# Mutational analysis of a minibinder against a Serratia DUF7480 protein

The target was a DUF7480 domain-containing protein from Serratia.

Target sequence: MKKILLLFIPLFISGCPMGDKVNLRPAKATVAGSKICIFVDRNDMEREESLLKVAIWQYGNDNYDYEKSYVNTPVALEPGKCVPGVDEYDFIPGEGYSIIVSTPLHPYEAGFIVWKRGEEVVLESN

Starting binder sequence: QLSPEDLNNPEKMLYRFLLRHRREHGKPAFKVSEEKAREYGISPEMSRKIRQLVFEEILKQQQ

The two are predicted to dock like this:
């Protein structure tokens, strides 16, 4: 083993200024029934991953409005399936949201605006 | 039900601005909406309602 192993340390110093956005992949939003469903398309996720966290940020707020951790209650995130726990959140028509779904491999982000068309919930990408 | 006729003057200014912006750009102007609402002294709740009114007007014009 060479004493030059310390030379690998400089390679780790080139940090990304926005760590949460390194490896960021897209998530998608759809409406199922009257509920909003967040999912990762099969093209963006090859296999099931462990769900670590769901965070919902309402545009204009300083902090996340909702955070749920799954570290202590393991849950699978399957390609194309609705992320559990999102249906607990009360989305407000006329507001915009960013939802970050974190796994050990990637953060997945969906951004959208919620609208109401009569009694129907409608989503628009932003 | 809120209508554009119910808006006071600053609120009508925001409504017209957002409607024009959306027609020009084809997208909701959420960040711009929040900035203009704060500039005009419009509450976040009313700003949300005005964004919804703009959406409804755009939808009517597409039909």
């Amino acid at each position: 083993m060479k004493k030059i192993l310390l030379l690998f340390i400089p390679l780790f110093i080139s940090g990304c200024p926005m760590g949460d956005k390194v490896n960021l992949r897209p998530a998608k939003a759809t409406v199922a029934g009257s509920k909003i469903c967040i999912f990762v398309d099969r093209n963006d996720m090859e296999r099931e991953e462990s769900l670590l966290k769901v965070a919902i940020w309402q545009y204009g707020n300083d902090n996340y409005d909702y955070e749920k951790s799954y570290v202590n209650t393991p849950v699978a995130l399957e390609p194309g399936k609705c992320v559990p726990g999102v249906d607990e959140y009360d989305f407000i028509p006329g507001e915009g949201y960013s939802i970050i779904v974190s796994t050990p491999l990637h953060p997945y982000e969906a951004g959208f605006i919620v609208w109401k068309r009569g009694e129907e919930v409608v989503l628009e990408s932003n | 039900q809120l209508s554009p006729e119910d808006l006071n003057n600053p609120e009508k200014m925001l409504y017209r601005f957002l409607l024009r912006h959306r027609r020009e750009h084809g997208k909701p102007a959420f960040k711009v909406s929040e900035e203009k609402a704060r500039e005009y002294g419009i509450s976040p709740e009313m700003s949300r309602k005005i964004r919804q009114l703009v959406f409804e007007e755009i939808l009517k014009q597409q039909q």

All structures were predicted, and every verdict on binding was computed from their interfaces rather than measured.

## 1. Candidate F30M/Q52S

With F30M in helix 2 and Q52S in helix 3, the binder was predicted to bind about as well as the starting design, which remained the incumbent. Like Phe30, Met30 lay against target Tyr59 and Gly96, but it traded Glu95 for Ile113 and a backbone hydrogen bond to Asn126. The shorter Ser52 lost the hydrogen bond from Gln52 to the backbone of target Lys116, while binder Glu34 gained contact with target Tyr59. Gains and losses may have cancelled.

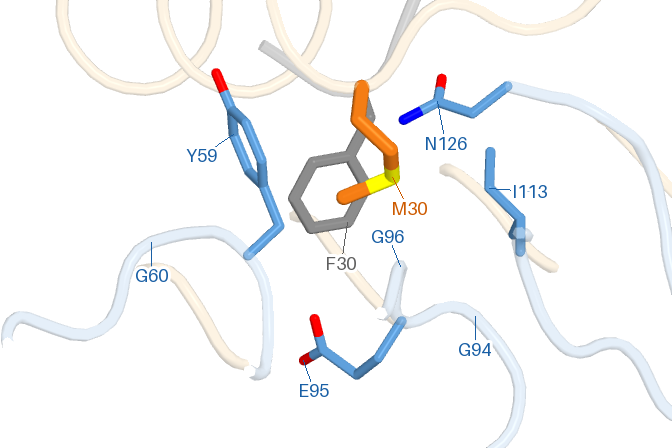
F30M near target Tyr59, Gly96, Ile113 and Asn126, with the old side chain gray, the new one orange and target residues blue. Here and below, any dashes link polar atoms that lie close in one sampled model; the description keeps to bonds found in a majority of the models.

## 2. Candidate P28F/F55D

The loop mutation P28F, combined with F55D in helix 3, was computed to be unfavorable. Pro28 had rested on target Ile113, Trp115 and Glu124, and Phe55 on Trp115 and Val122. The candidate could not be placed reliably. A charge on this hydrophobic patch was a plausible cause, as was the added bulk in the loop.

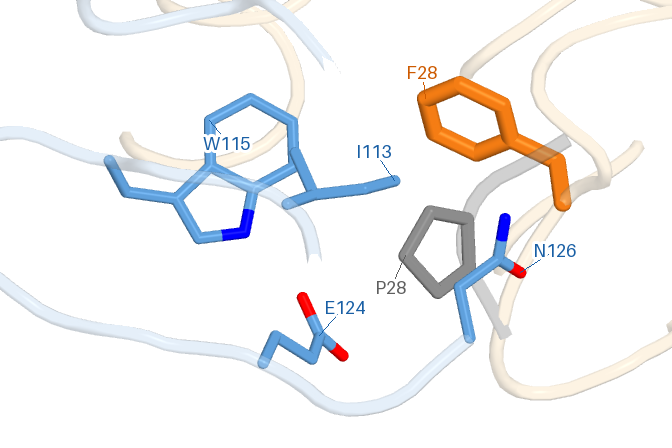
P28F overlaid on the incumbent's pose, beside target Ile113, Trp115 and Glu124.

## 3. Candidate R22Y/R48K

Pairing R22Y in helix 1 with R48K in helix 3 gave a candidate expected to be a weaker binder. Arg22 had formed a salt bridge with target Glu124, and Arg48 with Glu95 while lying along Ile92, Pro93 and Gly94. Tyrosine lacks the charge and lysine the broad guanidinium group, so either might explain why the binding mode became uncertain.

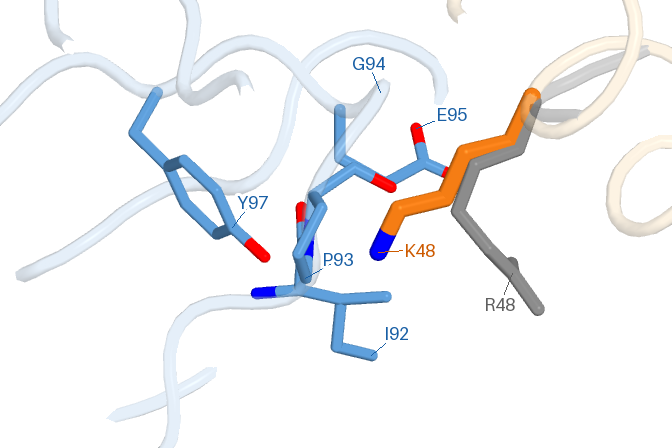
R48K overlaid on the incumbent's pose, near target Ile92, Pro93, Gly94 and Glu95.

## 4. Candidate Q52A/L59Q

Q52A and L59Q, both in helix 3, were together predicted to worsen binding. No dependable complex emerged. Alanine could not reproduce the hydrogen bond to target Lys116, and glutamine made the Leu59 surface facing target Arg117 more polar. Since a candidate with Ser52 had lost that bond without an overall penalty, its absence need not have been the cause.

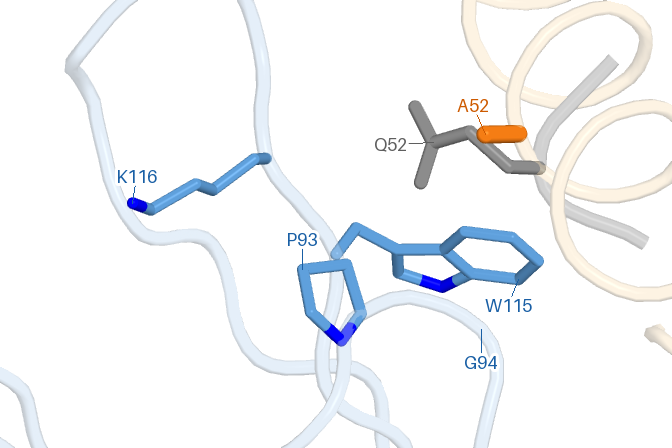
Q52A beside target Gly94, Trp115 and Lys116.

## 5. Candidate F17Y/E34L

The candidate bearing F17Y in helix 1 and E34L in helix 2 was expected to be a much stronger binder and became the incumbent. Neither original residue had touched the target consistently. Tyr17 still did not, and Leu34 only grazed target Gly60. Removing a charge beside this loop may have helped, but the contacts neither explained so large a gain nor separated the mutations.

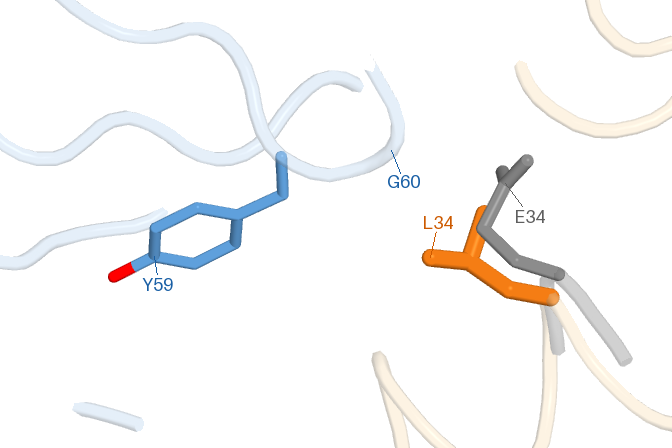
E34L beside target Tyr59 and Gly60.

## 6. Candidate P28G/L34M

P28G in the loop and L34M in helix 2 were jointly computed to be unfavorable. Gly28 made a backbone hydrogen bond to target Glu124 but lost the proline's packing against Ile113 and Glu124. Met34 brushed target Gly60 as leucine had, and binder Phe55 gained contact with target Arg117. A looser loop may have outweighed these additions, although the methionine could also have contributed.

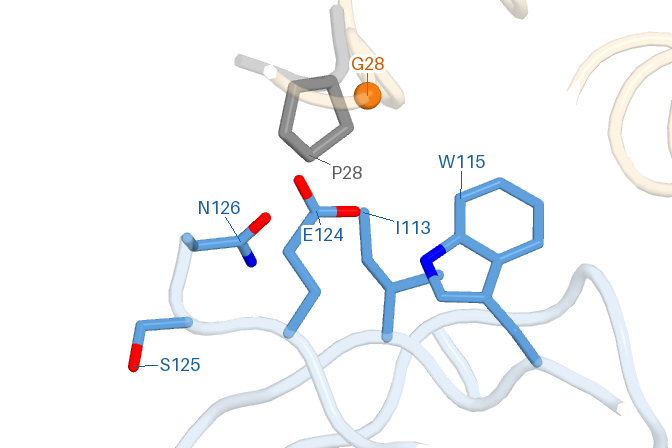
P28G near target Ile113, Trp115 and Glu124.

## 7. Candidate P28I/R51Y

Far worse binding was predicted for the loop mutation P28I together with R51Y in helix 3. Arg51 had joined a salt bridge to target Glu95 with a hydrogen bond to the Gly94 backbone and packing against Trp115. A neutral tyrosine could hardly supply that combination, and isoleucine lacked the backbone restraint of Pro28. Either might have accounted for the poorly defined complex.

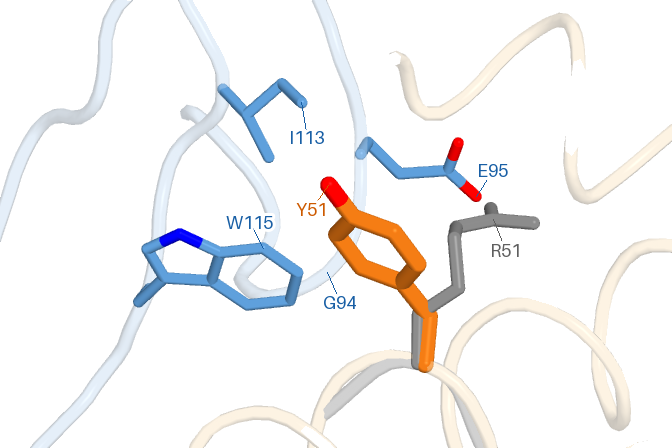
R51Y overlaid on the incumbent's pose, near target Gly94, Glu95 and Trp115.

## 8. Candidate F55L

On its own, F55L in helix 3 was computed to be strongly unfavorable. The phenylalanine had covered target Trp115 and Val122, whereas the leucine variant found no convincing position on the target. Hydrophobicity alone was apparently insufficient, perhaps because a flat ring fitted the tryptophan better.

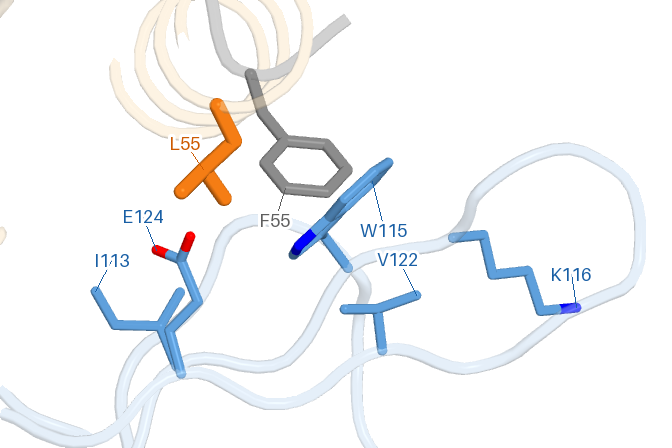
F55L beside target Trp115 and Val122.

## 9. Candidate F55I

F55I, at the same site, was expected to yield a much weaker binder. The placement was again unreliable. Isoleucine is smaller than phenylalanine and branches near the backbone, so it probably could not span target Trp115 and Val122.

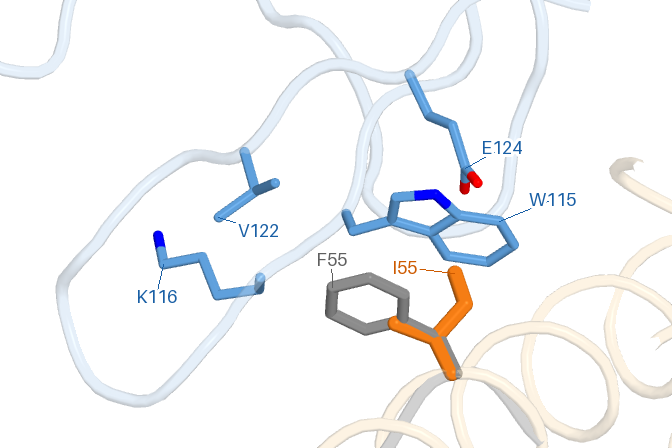
F55I overlaid on the incumbent's pose, beside target Trp115 and Val122.

## 10. Candidate P28S/R48Y

With P28S in the loop and R48Y in helix 3, the candidate was predicted to bind far worse. Its orientation on the target was uncertain. Tyrosine removed the charge that Arg48 had offered target Glu95, and serine removed the ring that had rested on Ile113. Their effects could not be separated.

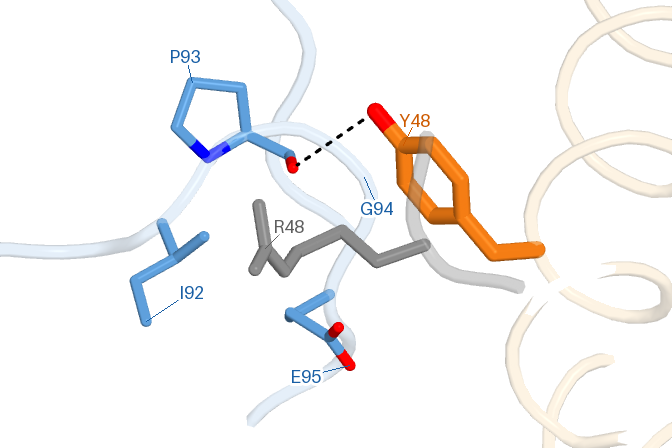
R48Y near target Ile92, Pro93, Gly94 and Glu95.

## 11. Candidate Y40W

Y40W in helix 2 was computed to be highly favorable, and this candidate became the incumbent, retaining Tyr17 and Leu34. Neither Tyr40 nor Trp40 made lasting contact with the target, so direct interactions did not explain the gain. The larger ring may have improved packing within the binder.

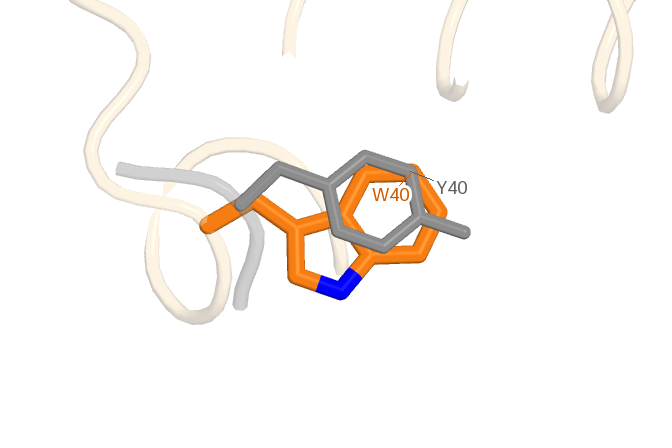
Y40W, with no target residue close enough to be drawn.

## 12. Candidate R22L/F55Y

A much weaker binder was expected from R22L in helix 1 combined with F55Y in helix 3. No trustworthy complex was obtained. Leucine could not form the salt bridge to target Glu124, while tyrosine kept the ring used against Trp115 and Val122 but added a hydroxyl. This candidate alone could not show which mattered.

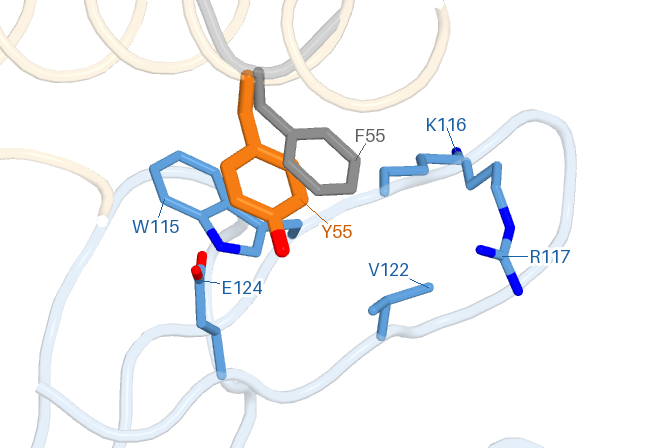
F55Y overlaid on the incumbent's pose, near target Trp115, Arg117 and Val122.

## 13. Candidate R51K

The helix 3 mutation R51K was predicted to make binding far worse. Although the charge was conserved, the binding mode was no longer well defined. Arginine's planar guanidinium has several hydrogen-bond donors, which probably let it engage target Glu95 and the Gly94 backbone while lying against Trp115, as lysine could not.

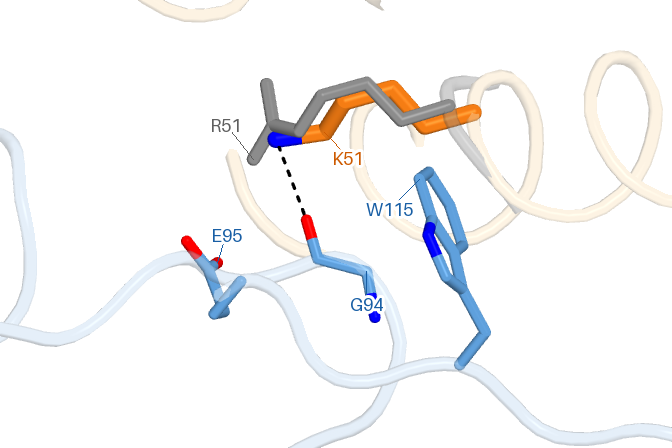
R51K beside target Gly94, Glu95 and Trp115.

## 14. Candidate A37V

A37V in helix 2 was computed to be unfavorable. Neither residue engaged the target consistently, leaving the loss unexplained by contacts. Valine is bulkier and suits helices less well than alanine, so it may have disturbed the binder's fold.

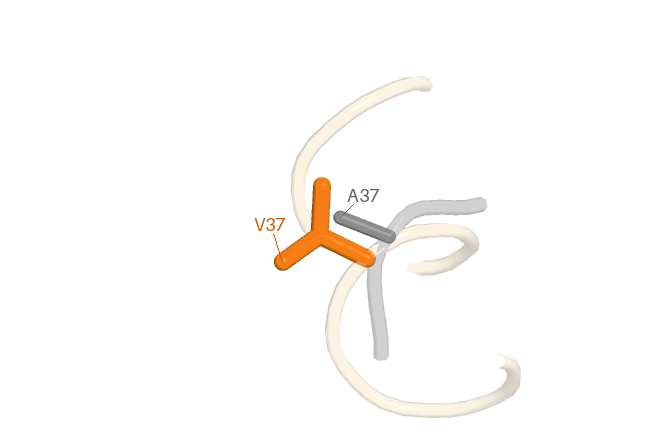
A37V, with no target residue near enough to be shown.

## 15. Candidate F55Y

F55Y alone left predicted binding about the same, and the incumbent was retained. Tyr55 stayed against target Trp115 but lost Val122. Set beside the leucine and isoleucine variants, this suggested that the aromatic ring was the important feature. It also implicated R22L in the earlier R22L/F55Y result.

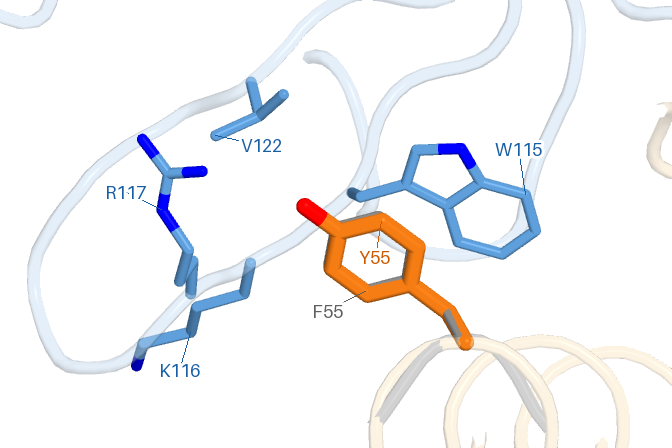
F55Y beside target Trp115 and Val122.

## 16. Candidate F30L/R48W

F30L in helix 2 with R48W in helix 3 was predicted to bind much worse. In the incumbent, Phe30 contacted target Tyr59, Glu95, Gly96 and Ile113, and Arg48 lay against Ile92 while pairing with Glu95. The smaller leucine or the bulky, uncharged tryptophan could have explained why no clear binding mode remained.

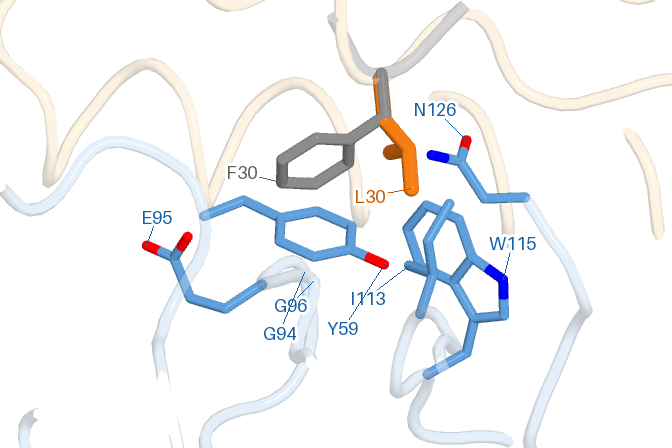
F30L overlaid on the incumbent's pose, near target Tyr59, Glu95, Gly96 and Ile113.

## 17. Candidate R22V/F30Y

Together, R22V in helix 1 and F30Y in helix 2 were computed to be strongly unfavorable. The complex could not be modelled with confidence. Valine removed the charge facing target Glu124, and tyrosine added a hydroxyl to the ring beside Tyr59 and Ile113. Earlier Arg22 replacements made the lost salt bridge a likely contributor, without clearing Tyr30.

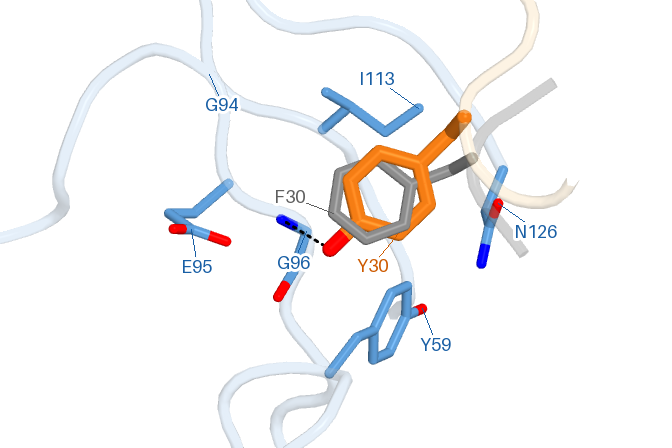
F30Y near target Tyr59, Gly96 and Ile113.

## 18. Candidate R22H

The candidate with R22H in helix 1 was expected to be a far weaker binder. Histidine, shorter and mostly neutral, lost the salt bridge to target Glu124 and made no stable contact in its place. Binder Pro28 also lost target Ile113, and binder Phe55 lost target Val122, suggesting that Arg22 had helped seat the neighbouring interface.

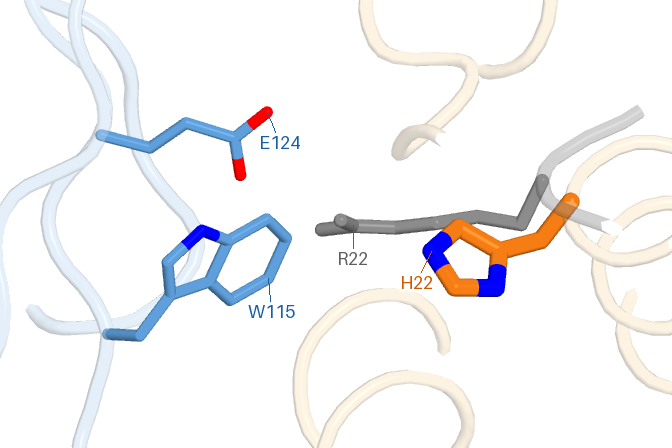
R22H near target Trp115 and Glu124.

## 19. Final design and target preferences

The best design carried F17Y, E34L and Y40W and was predicted to bind far better than the start. Its interface was modelled confidently, with binder Leu34 now resting against target Tyr59.

Final binder sequence: QLSPEDLNNPEKMLYRYLLRHRREHGKPAFKVSLEKAREWGISPEMSRKIRQLVFEEILKQQQ

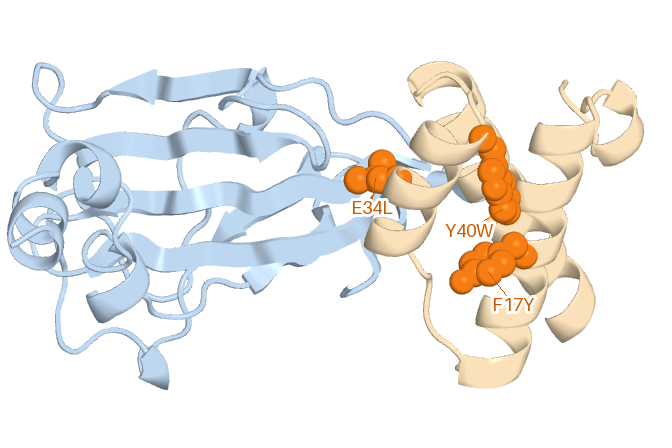
The final complex, with the target pale blue, the binder pale orange and the side chains changed by F17Y, E34L and Y40W as orange spheres.

The predictions favored arginine at binder positions 22 and 51, facing target Glu124 and Glu95 respectively, and an aromatic ring at position 55 against target Trp115. Single mutations argued against histidine at 22, lysine at 51, and leucine or isoleucine at 55.

The evidence for keeping binder Pro28, Phe30, Arg48, Gln52 and Leu59 was less direct, because each was changed only in pairs. It suggested a compact, rigid residue at 28 against target Ile113, a large hydrophobic one at 30 against Tyr59, arginine at 48 for Glu95, and a nonpolar side chain at 59 beside Arg117. Met30 and Ser52 were tolerated together.

The predicted gains came from outside these main contacts, through binder Trp40 and the Tyr17/Leu34 pair, while valine at 37 was disfavored. Overall, the predictions favored preserving the arginines and the aromatic contact with target Trp115 while refining the helices around them.